Biochemist: The target is a bacterial RelE/ParE family toxin from a type II toxin-antitoxin system, with this sequence: MTEYSITFARSARKELEALDAKIVNKIFPKIESLSGNSRPHNCIKLQDSRNLWRMRVGNYRVIYTINDSTRLIDIIAVRHRRDAYK

The starting binder is a 126-residue nanobody: QVQLVESGGGLVQPGGSLRLSCAASGFSRVEFLIYYLGWFRQAPGQGLEAVAAISPGGGSTYYADSVKGRFTISRDNSKNTLYLQMNSLRAEDTAVYYCAAARTDRALLSGNADYWGQGTLVTVSS

In silico complex, binder last:
Amino acid sequence: MTEYSITFARSARKELEALDAKIVNKIFPKIESLSGNSRPHNCIKLQDSRNLWRMRVGNYRVIYTINDSTRLIDIIAVRHRRDAYK
Amino acid sequence: QVQLVESGGGLVQPGGSLRLSCAASGFSRVEFLIYYLGWFRQAPGQGLEAVAAISPGGGSTYYADSVKGRFTISRDNSKNTLYLQMNSLRAEDTAVYYCAAARTDRALLSGNADYWGQGTLVTVSS
């Protein structure tokens, strides 16, 4: 089993559906790597009180939550940097 | 509706090879991609055993100790298909093989998958 389980919220699934398959294939390995390193060098914690994290993948941003007690990462959004302000 | 359909089972001699396929339908393009996928088997009179599993991107795999080095799991996300290459088959590999899909590796490996196939019989006998 991996260190953290990864789930995808409905919003993230919809956003991935809208992306080109080549882009999704570049993003998924980085999402998957979160299971072994939930806070990689290319992420920041967002200061909006919802315990959200943002990871950069090229021109895209992956928004996710981390629950260390249950070892669960929930992917909330996958957005182009133009659409992912703040 | 989501369906998983296995194929490629049959009768094979010890030392032989088979390739199982699991075709998924009813998933959206992305929905198949985000699922953890796996193969399970059940021999007559035995419980269900997790054989192999693969992550959404294909970067992580799991194999039961009994099949390591002989079986290879793979997925083709462009065809919504999961595969199991089975080499150096033994009599103890005889079982009904099922494919399964779950949202997490934890759910999959504990046998708590969202979707299951109907199964394909593999018989290894001289």

How does it sit on the toxin?

Structural biologist: Every structure here, and every gain, loss or tie, is a computed estimate rather than a measurement. Numbering runs sequentially along each chain, without an antibody scheme.

In CDR1, Arg29 hydrogen-bonds to the backbone of toxin Glu17 and Leu19, while Val30, Leu33 and Ile34 cover a surface that includes toxin Phe8, Leu16 and Phe28. CDR2 meets toxin Phe28 and Glu32. CDR3 hydrogen-bonds to toxin Ser5 and the Thr70 backbone.

Biochemist: Is I34D likely to hurt the interaction?

Structural biologist: Yes, it is predicted to hurt. Ile34 in CDR1 rests against toxin Phe8, Arg13 and Phe28, and with aspartate the binder cannot be placed reliably. Burying a carboxylate beside two aromatic rings probably costs more than the nearby arginine can repay. The starting sequence remains the working design.

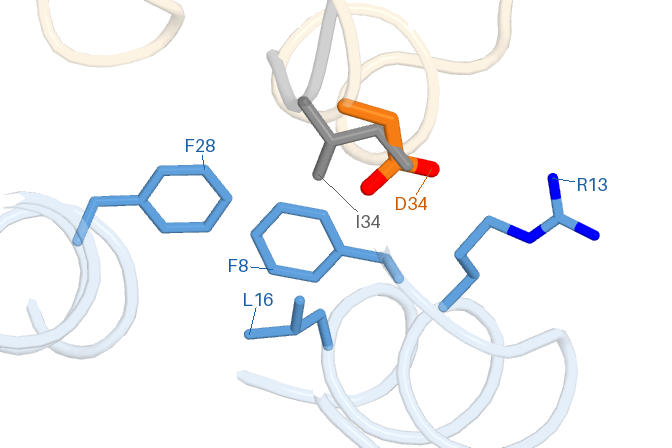
I34D laid onto the earlier pose near toxin Phe8, Arg13 and Phe28, with the old side chain gray, the new one orange and target residues blue. Each close-up shows one of several predicted models, with close polar atoms joined by dashes; some don't hold up in repeat predictions, and the text doesn't count them.

Biochemist: How does R103F affect the thermodynamic favourability of binding?

Structural biologist: Predicted favourability goes down. Arg103 in CDR3 sits near another positive charge, toxin Arg13, so removing it might seem helpful. Yet phenylalanine leaves the binding arrangement uncertain, perhaps because a hydrophobic ring is ill suited to this polar spot.

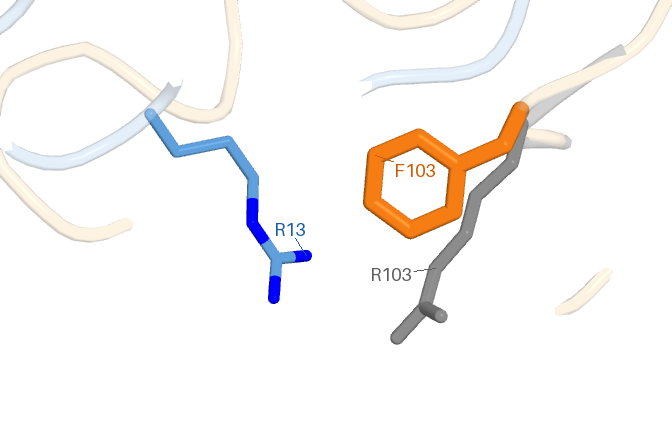
R103F laid onto the earlier pose, beside toxin Arg13.

Biochemist: Would ordering V30W/R103Q give me a better binder?

Structural biologist: No, it is expected to be worse. Val30 in CDR1 fits against toxin Leu16 and Glu17, where tryptophan may be too bulky, while Gln103 removes the binder's charge near toxin Arg13. No dependable complex emerges, and the two effects cannot be separated.

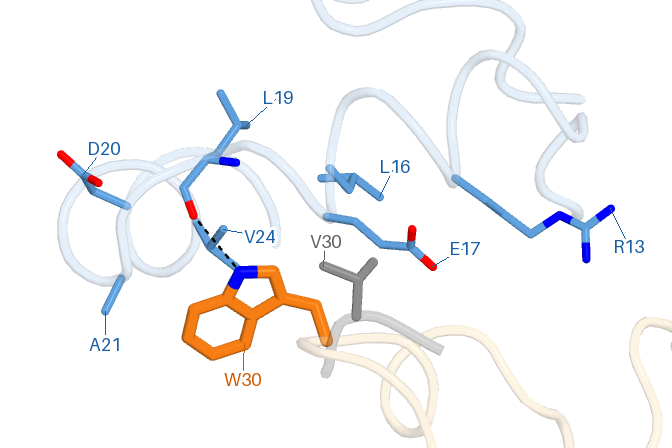
V30W with toxin residues including Leu16, Glu17 and Val24.

Biochemist: What does G57F/S60R/D105N/L108I do to affinity?

Structural biologist: It raises predicted affinity, and this becomes the working design. In CDR2, Gly57 only grazes the target, whereas Phe57 lies against toxin Phe28 and Pro29 and hydrogen-bonds through its backbone to toxin Glu32. Arg60 trades serine's backbone bond to that glutamate for a salt bridge with toxin Glu3.

In CDR3, Asn105 keeps aspartate's hydrogen bond to toxin Ser5 and adds others to toxin Glu3 and the Tyr4 backbone. A neutral amide plausibly suits that acidic neighbour better. Neither leucine nor isoleucine at binder position 108 makes a lasting contact. Binder Tyr62 also gains a bond to toxin Glu3, and binder Pro56 loses its packing against toxin Phe28. No single mutation can take the credit.

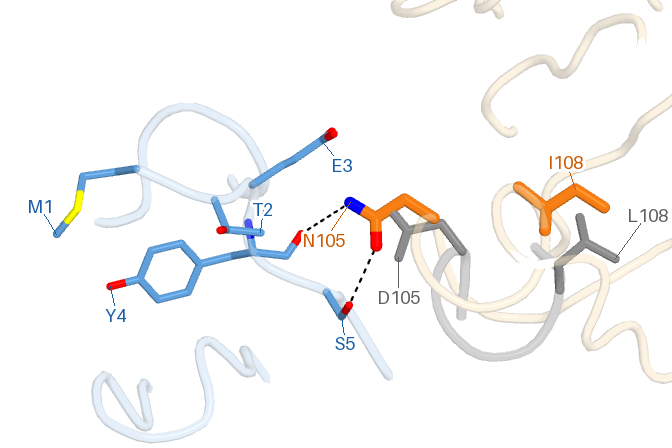
D105N/L108I with toxin residues Met1 through Ser5.

Biochemist: Would adding S55G make it bind any differently?

Structural biologist: Yes, more weakly, by prediction. Ser55 in CDR2 touches and hydrogen-bonds to toxin Glu32, and glycine has no side chain to do either. The backbone bonds from binder Phe57 and Gly59 to that glutamate also disappear, suggesting that the small hydroxyl organises the loop around the carboxylate.

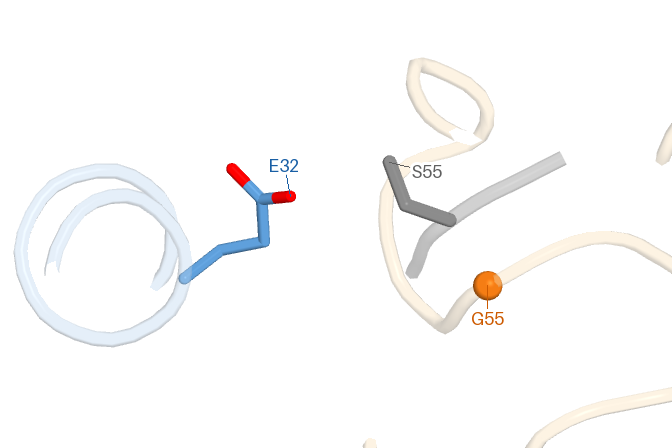
S55G beside toxin Glu32.

Biochemist: Is R29E/T104G likely to harm binding?

Structural biologist: Yes, the predicted harm is large. Arg29 in CDR1 bonds to the backbone of toxin Leu19, and Thr104 in CDR3 leans on toxin Ser5. Glutamate cannot replace arginine as a hydrogen-bond donor, and glycine offers no side chain for packing. Either could matter, but the resulting complex is too uncertain to inspect.

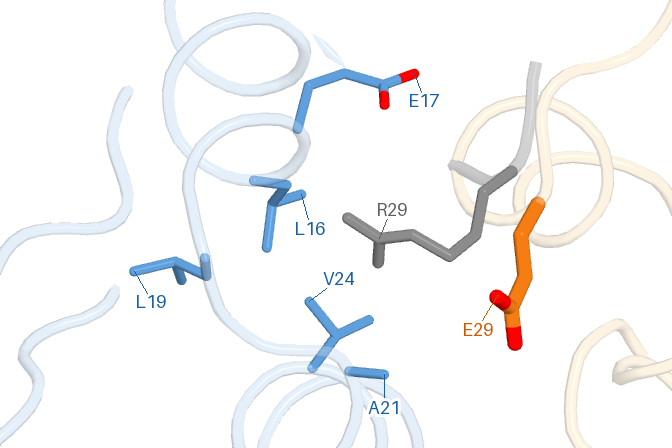
R29E laid onto the earlier pose, near toxin Glu17 and Leu19.

Biochemist: What happens to the favourability of binding with R29V/N105L?

Structural biologist: It is computed to fall sharply, with no trustworthy placement of the binder. Both mutations replace hydrogen-bonding groups with hydrocarbon, so the binder presumably loses Arg29's hold on toxin Leu19 together with Asn105's bonds to toxin Glu3, Tyr4 and Ser5.

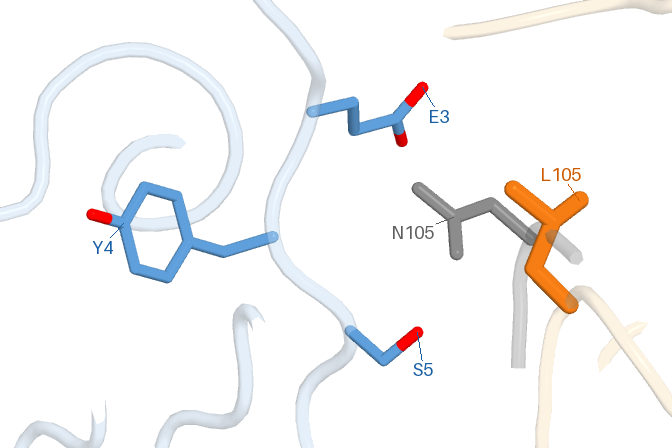
N105L beside toxin Glu3, Tyr4 and Ser5.

Biochemist: Would I get a better binder by ordering R29G/L33D/G59A/T104S?

Structural biologist: No, the prediction is a far worse one. These binder positions meet toxin Leu19, Phe28, Glu32 and Ser5 respectively, so all three loops are altered. Losing the arginine and putting a charge against an aromatic ring are plausible causes, but there is no reliable structure and no way to divide the blame.

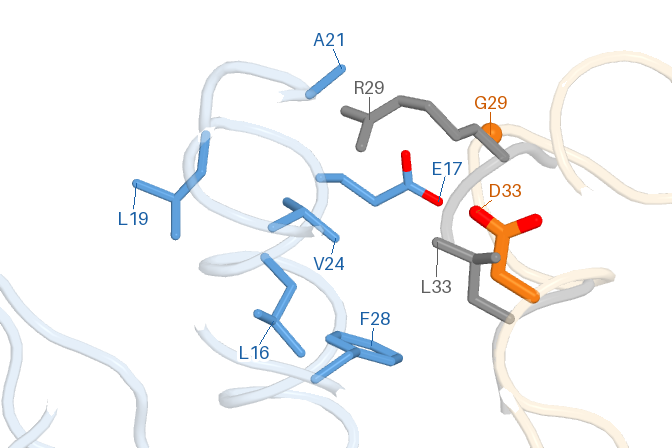
R29G/L33D laid onto the earlier pose, near toxin Leu19 and Phe28.

Biochemist: What does E31H do to affinity for the toxin?

Structural biologist: It reduces modelled affinity. Both glutamate and histidine at this CDR1 position only brush toxin Glu17, so the contacts do not explain the loss.

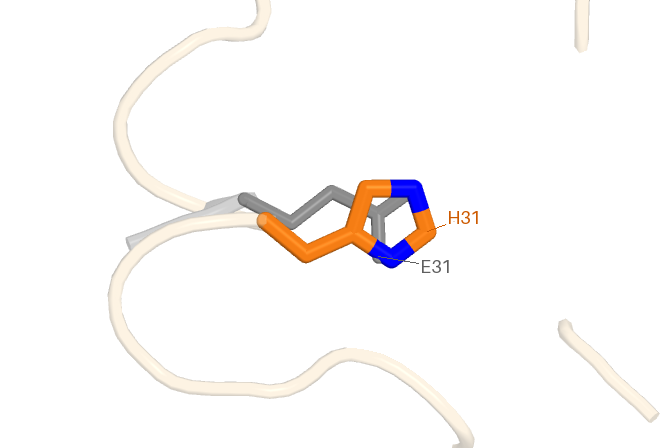
E31H, with no target residue close enough to be drawn.

Biochemist: Would N105R bind any differently from the working design?

Structural biologist: Yes, it is expected to bind more weakly. Arg105 in CDR3 makes a salt bridge with toxin Glu3 but gives up asparagine's hydrogen bonds along toxin residues 3 to 5. Binder Arg106 also loses the toxin Thr70 backbone, although binder Arg29 gains a bond to the toxin Leu16 backbone. A short, well-placed amide seems worth more here than a charge pair.

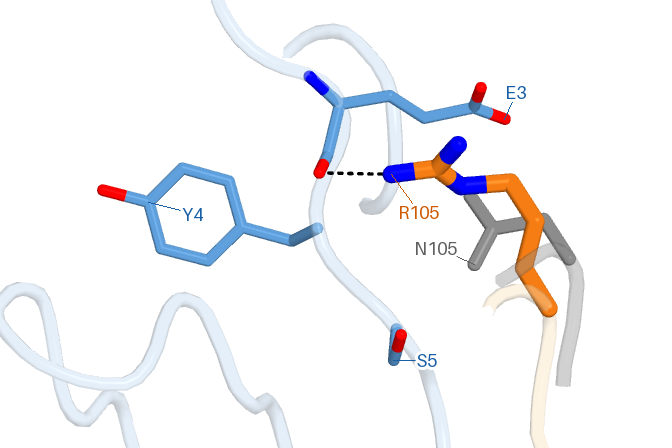
N105R with toxin Glu3, Tyr4 and Ser5.

Biochemist: Should I expect S55G/N105L to hurt the interaction?

Structural biologist: Yes, the prediction says it does. Binder Gly55 lets go of toxin Glu32, and binder Leu105 scarcely reaches toxin Glu3 and Ser5. Their neighbours Phe57, Thr104 and Arg106 lose contacts with toxin Glu32, Ser5 and Thr70 respectively, as though both loops sit less snugly.

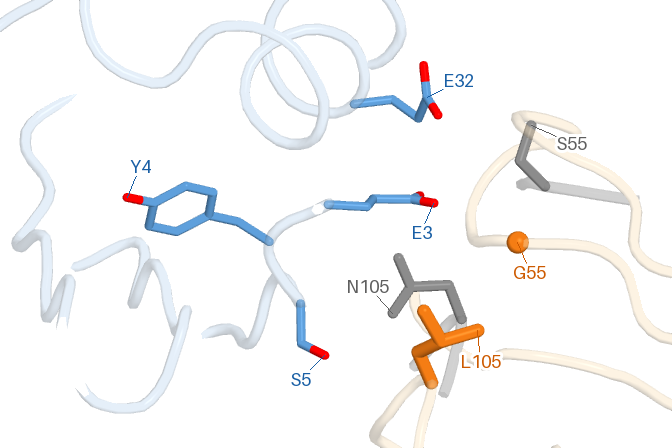
S55G/N105L with toxin Glu3, Tyr4, Ser5 and Glu32.

Biochemist: How does N105L alone affect the favourability of binding?

Structural biologist: It goes down in the prediction. Leucine still touches toxin Glu3, but its side chain cannot hydrogen-bond. Binder Arg106 again loses toxin Thr70, and binder Ser55 and Arg60 lose some packing, while binder Arg29 gains contact with toxin Glu17. Since leucine and asparagine are similar in size, polarity is probably what counts.

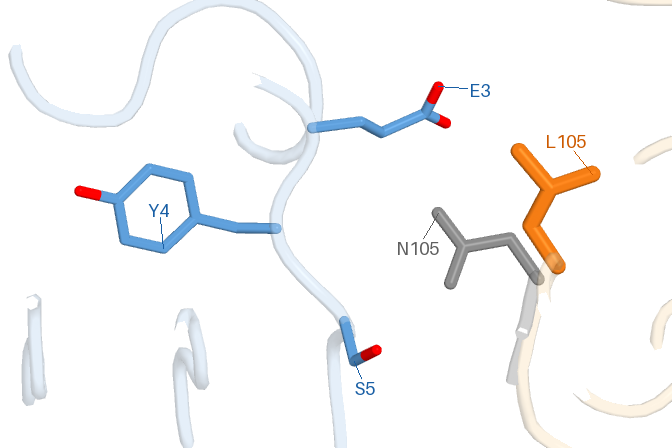
N105L near toxin Glu3, Tyr4 and Ser5.

Biochemist: Would R29L/V30R be a better binder to order?

Structural biologist: No, it is predicted to be much worse, and its position on the toxin is unresolved. In CDR1, leucine cannot reproduce Arg29's bond to the toxin Leu19 backbone, and a long, charged side chain may not fit where Val30 meets toxin Leu16 and Glu17. An arginine one position along is apparently no substitute.

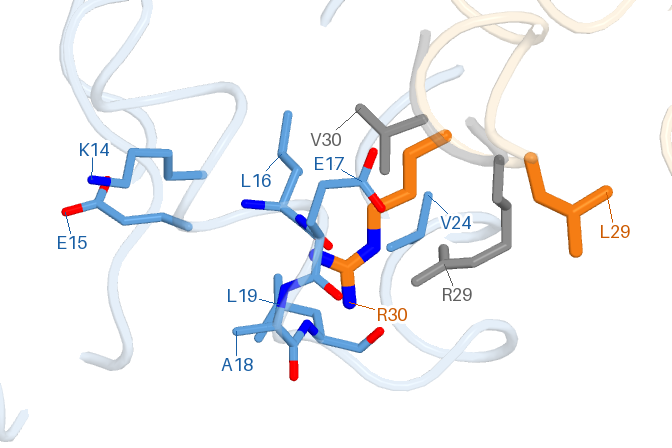
R29L/V30R laid onto the earlier pose, near toxin Leu16, Glu17 and Leu19.

Biochemist: What happens to affinity with S55Y/N105T?

Structural biologist: Computed affinity drops steeply, and no convincing complex forms. Tyrosine may crowd the space where binder Ser55 bonds to toxin Glu32, and threonine may be too short to match binder Asn105's bonds to toxin residues 3 to 5. Either or both could be responsible.

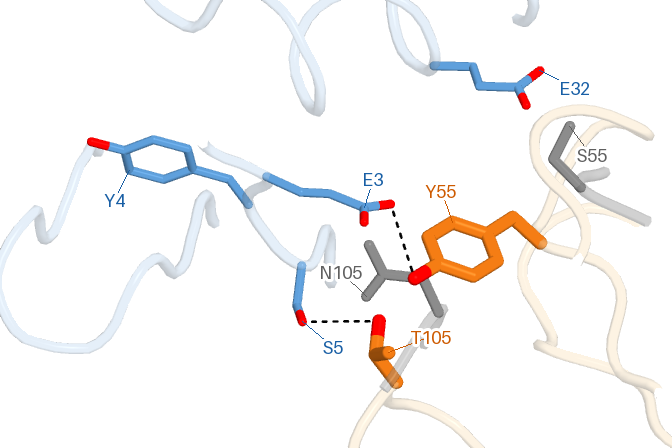
S55Y/N105T with toxin Glu3, Tyr4, Ser5 and Glu32.

Biochemist: Would S28Y change how strongly it binds?

Structural biologist: Yes, predicted binding is far weaker. In the working design, Ser28 of CDR1 hydrogen-bonds to toxin Glu17. Tyrosine also has a hydroxyl, but holds it much farther out on a bulky ring. That may spoil the fit, though the new arrangement is too uncertain to show it.

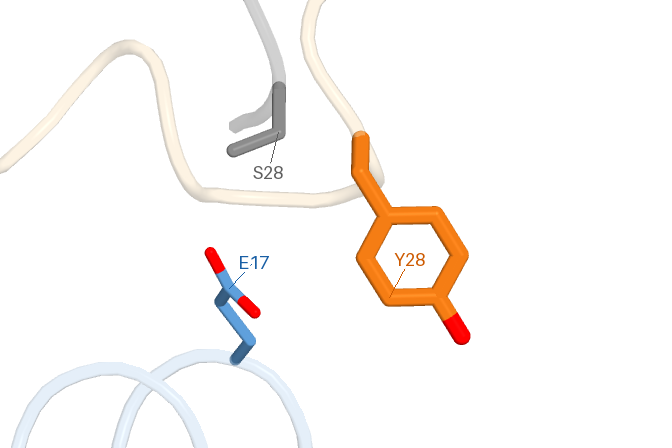
S28Y beside toxin Glu17.

Biochemist: Is P56M/R60S likely to hurt binding?

Structural biologist: No, it is predicted to help, and it becomes the working design. Pro56 in CDR2 only skims toxin Glu32, whereas Met56 nestles against toxin Ile6, Phe8, Ile31 and Glu32. A flexible, nonpolar side chain plausibly suits this largely hydrophobic patch. Binder Ser60 gives up the salt bridge to toxin Glu3 and regains its backbone bond to toxin Glu32. The binder also loses Tyr62's bond to toxin Glu3, along with Ser55's packing and Phe57's backbone bond at toxin Glu32.

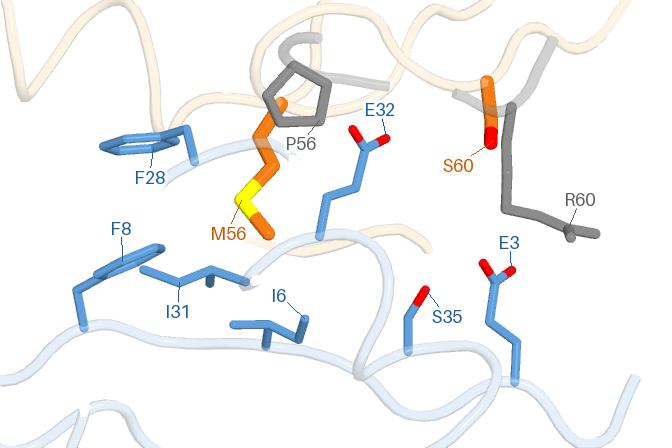
P56M/R60S with toxin residues including Glu3, Ile6, Phe8, Ile31 and Glu32.

Biochemist: How is the favourability of binding affected by R103E?

Structural biologist: It is essentially unaffected in the prediction, so the working design keeps Arg103. Glutamate at this CDR3 position turns a like-charge pairing with toxin Arg13 into a salt bridge. The contacts do not explain the tie, though salt bridges often repay little more than the cost of shedding water.

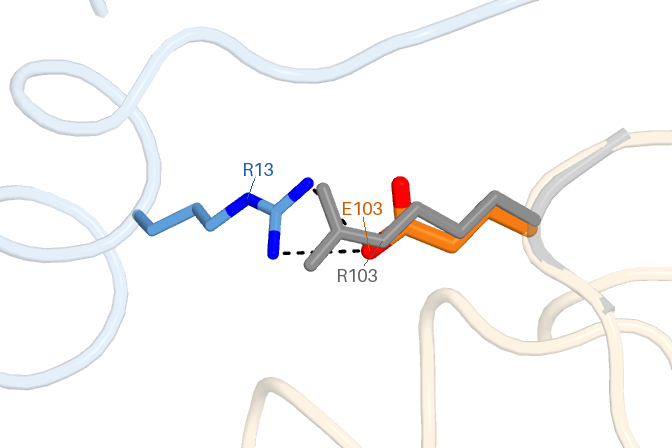
R103E beside toxin Arg13.

Biochemist: Would ordering S60R give me a better binder than I have now?

Structural biologist: Yes, a better one by prediction, and the mutation is kept. Arg60 in CDR2 again exchanges the backbone bond to toxin Glu32 for packing and a salt bridge with toxin Glu3. Binder Tyr62 regains its bond to that same Glu3, and binder Asn105 its bond to the toxin Tyr4 backbone. This suggests that P56M/R60S owes its gain to the methionine, despite losing the arginine.

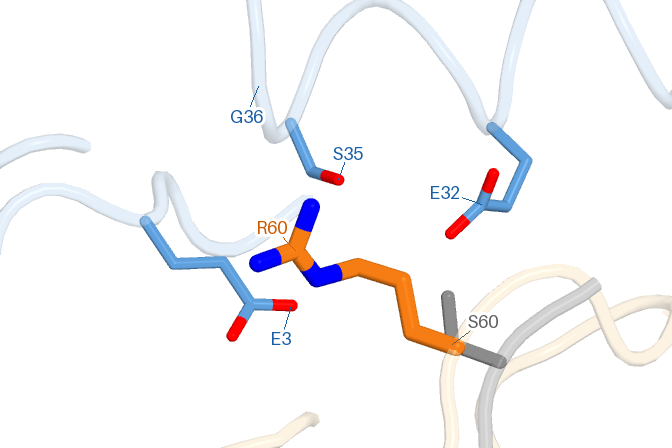
S60R with toxin Glu3, Glu32, Ser35 and Gly36.

Biochemist: Which design is best overall?

Structural biologist: The one carrying P56M/G57F/S60R/D105N/L108I. It is predicted to be far better than the start, with moderate confidence in the modelled interface. Its sequence is: QVQLVESGGGLVQPGGSLRLSCAASGFSRVEFLIYYLGWFRQAPGQGLEAVAAISMFGGRTYYADSVKGRFTISRDNSKNTLYLQMNSLRAEDTAVYYCAAARTNRAILSGNADYWGQGTLVTVSS

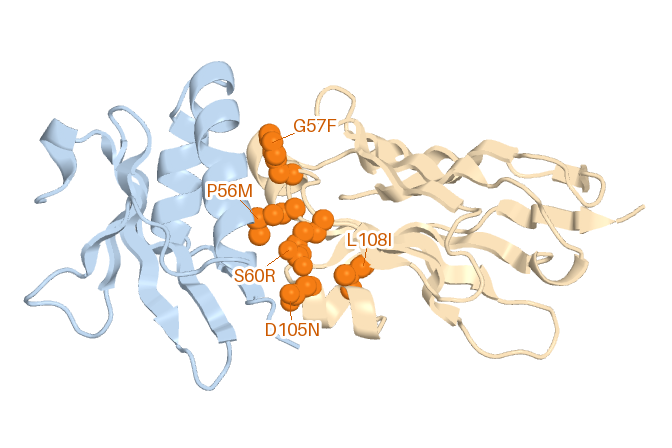
The whole final complex, with the target pale blue, the binder pale orange and side chains that differ from the start as orange spheres.

Biochemist: What does this target want from a binder?

Structural biologist: The predictions favour a hydrophobic centre with well-placed polar groups around it. Binder Val30, Leu33, Ile34, Met56 and Phe57 cover toxin Ile6, Phe8, Leu16, Phe28 and Pro29, with the clearest individual evidence for Ile34 and Met56 on the binder.

Around that centre, they favour small hydroxyls at binder positions 28 and 55 for toxin Glu17 and Glu32, arginine at 60 for toxin Glu3, and asparagine at 105 for toxin Tyr4 and Ser5. Binder Arg29 looks worth keeping as a donor to the toxin backbone, although its replacements always come with other mutations. Nothing shows that binder Ile108 contributes.

On the binder, the predictions argue against a negative charge at 34, a bulky ring at 28 or 103, histidine at 31, glycine at 55, and leucine or arginine at 105. They also favour judging each salt bridge by its surroundings: one accompanies a gain at 60, a tie at 103, and a loss at 105, where it displaces a hydrogen-bond network.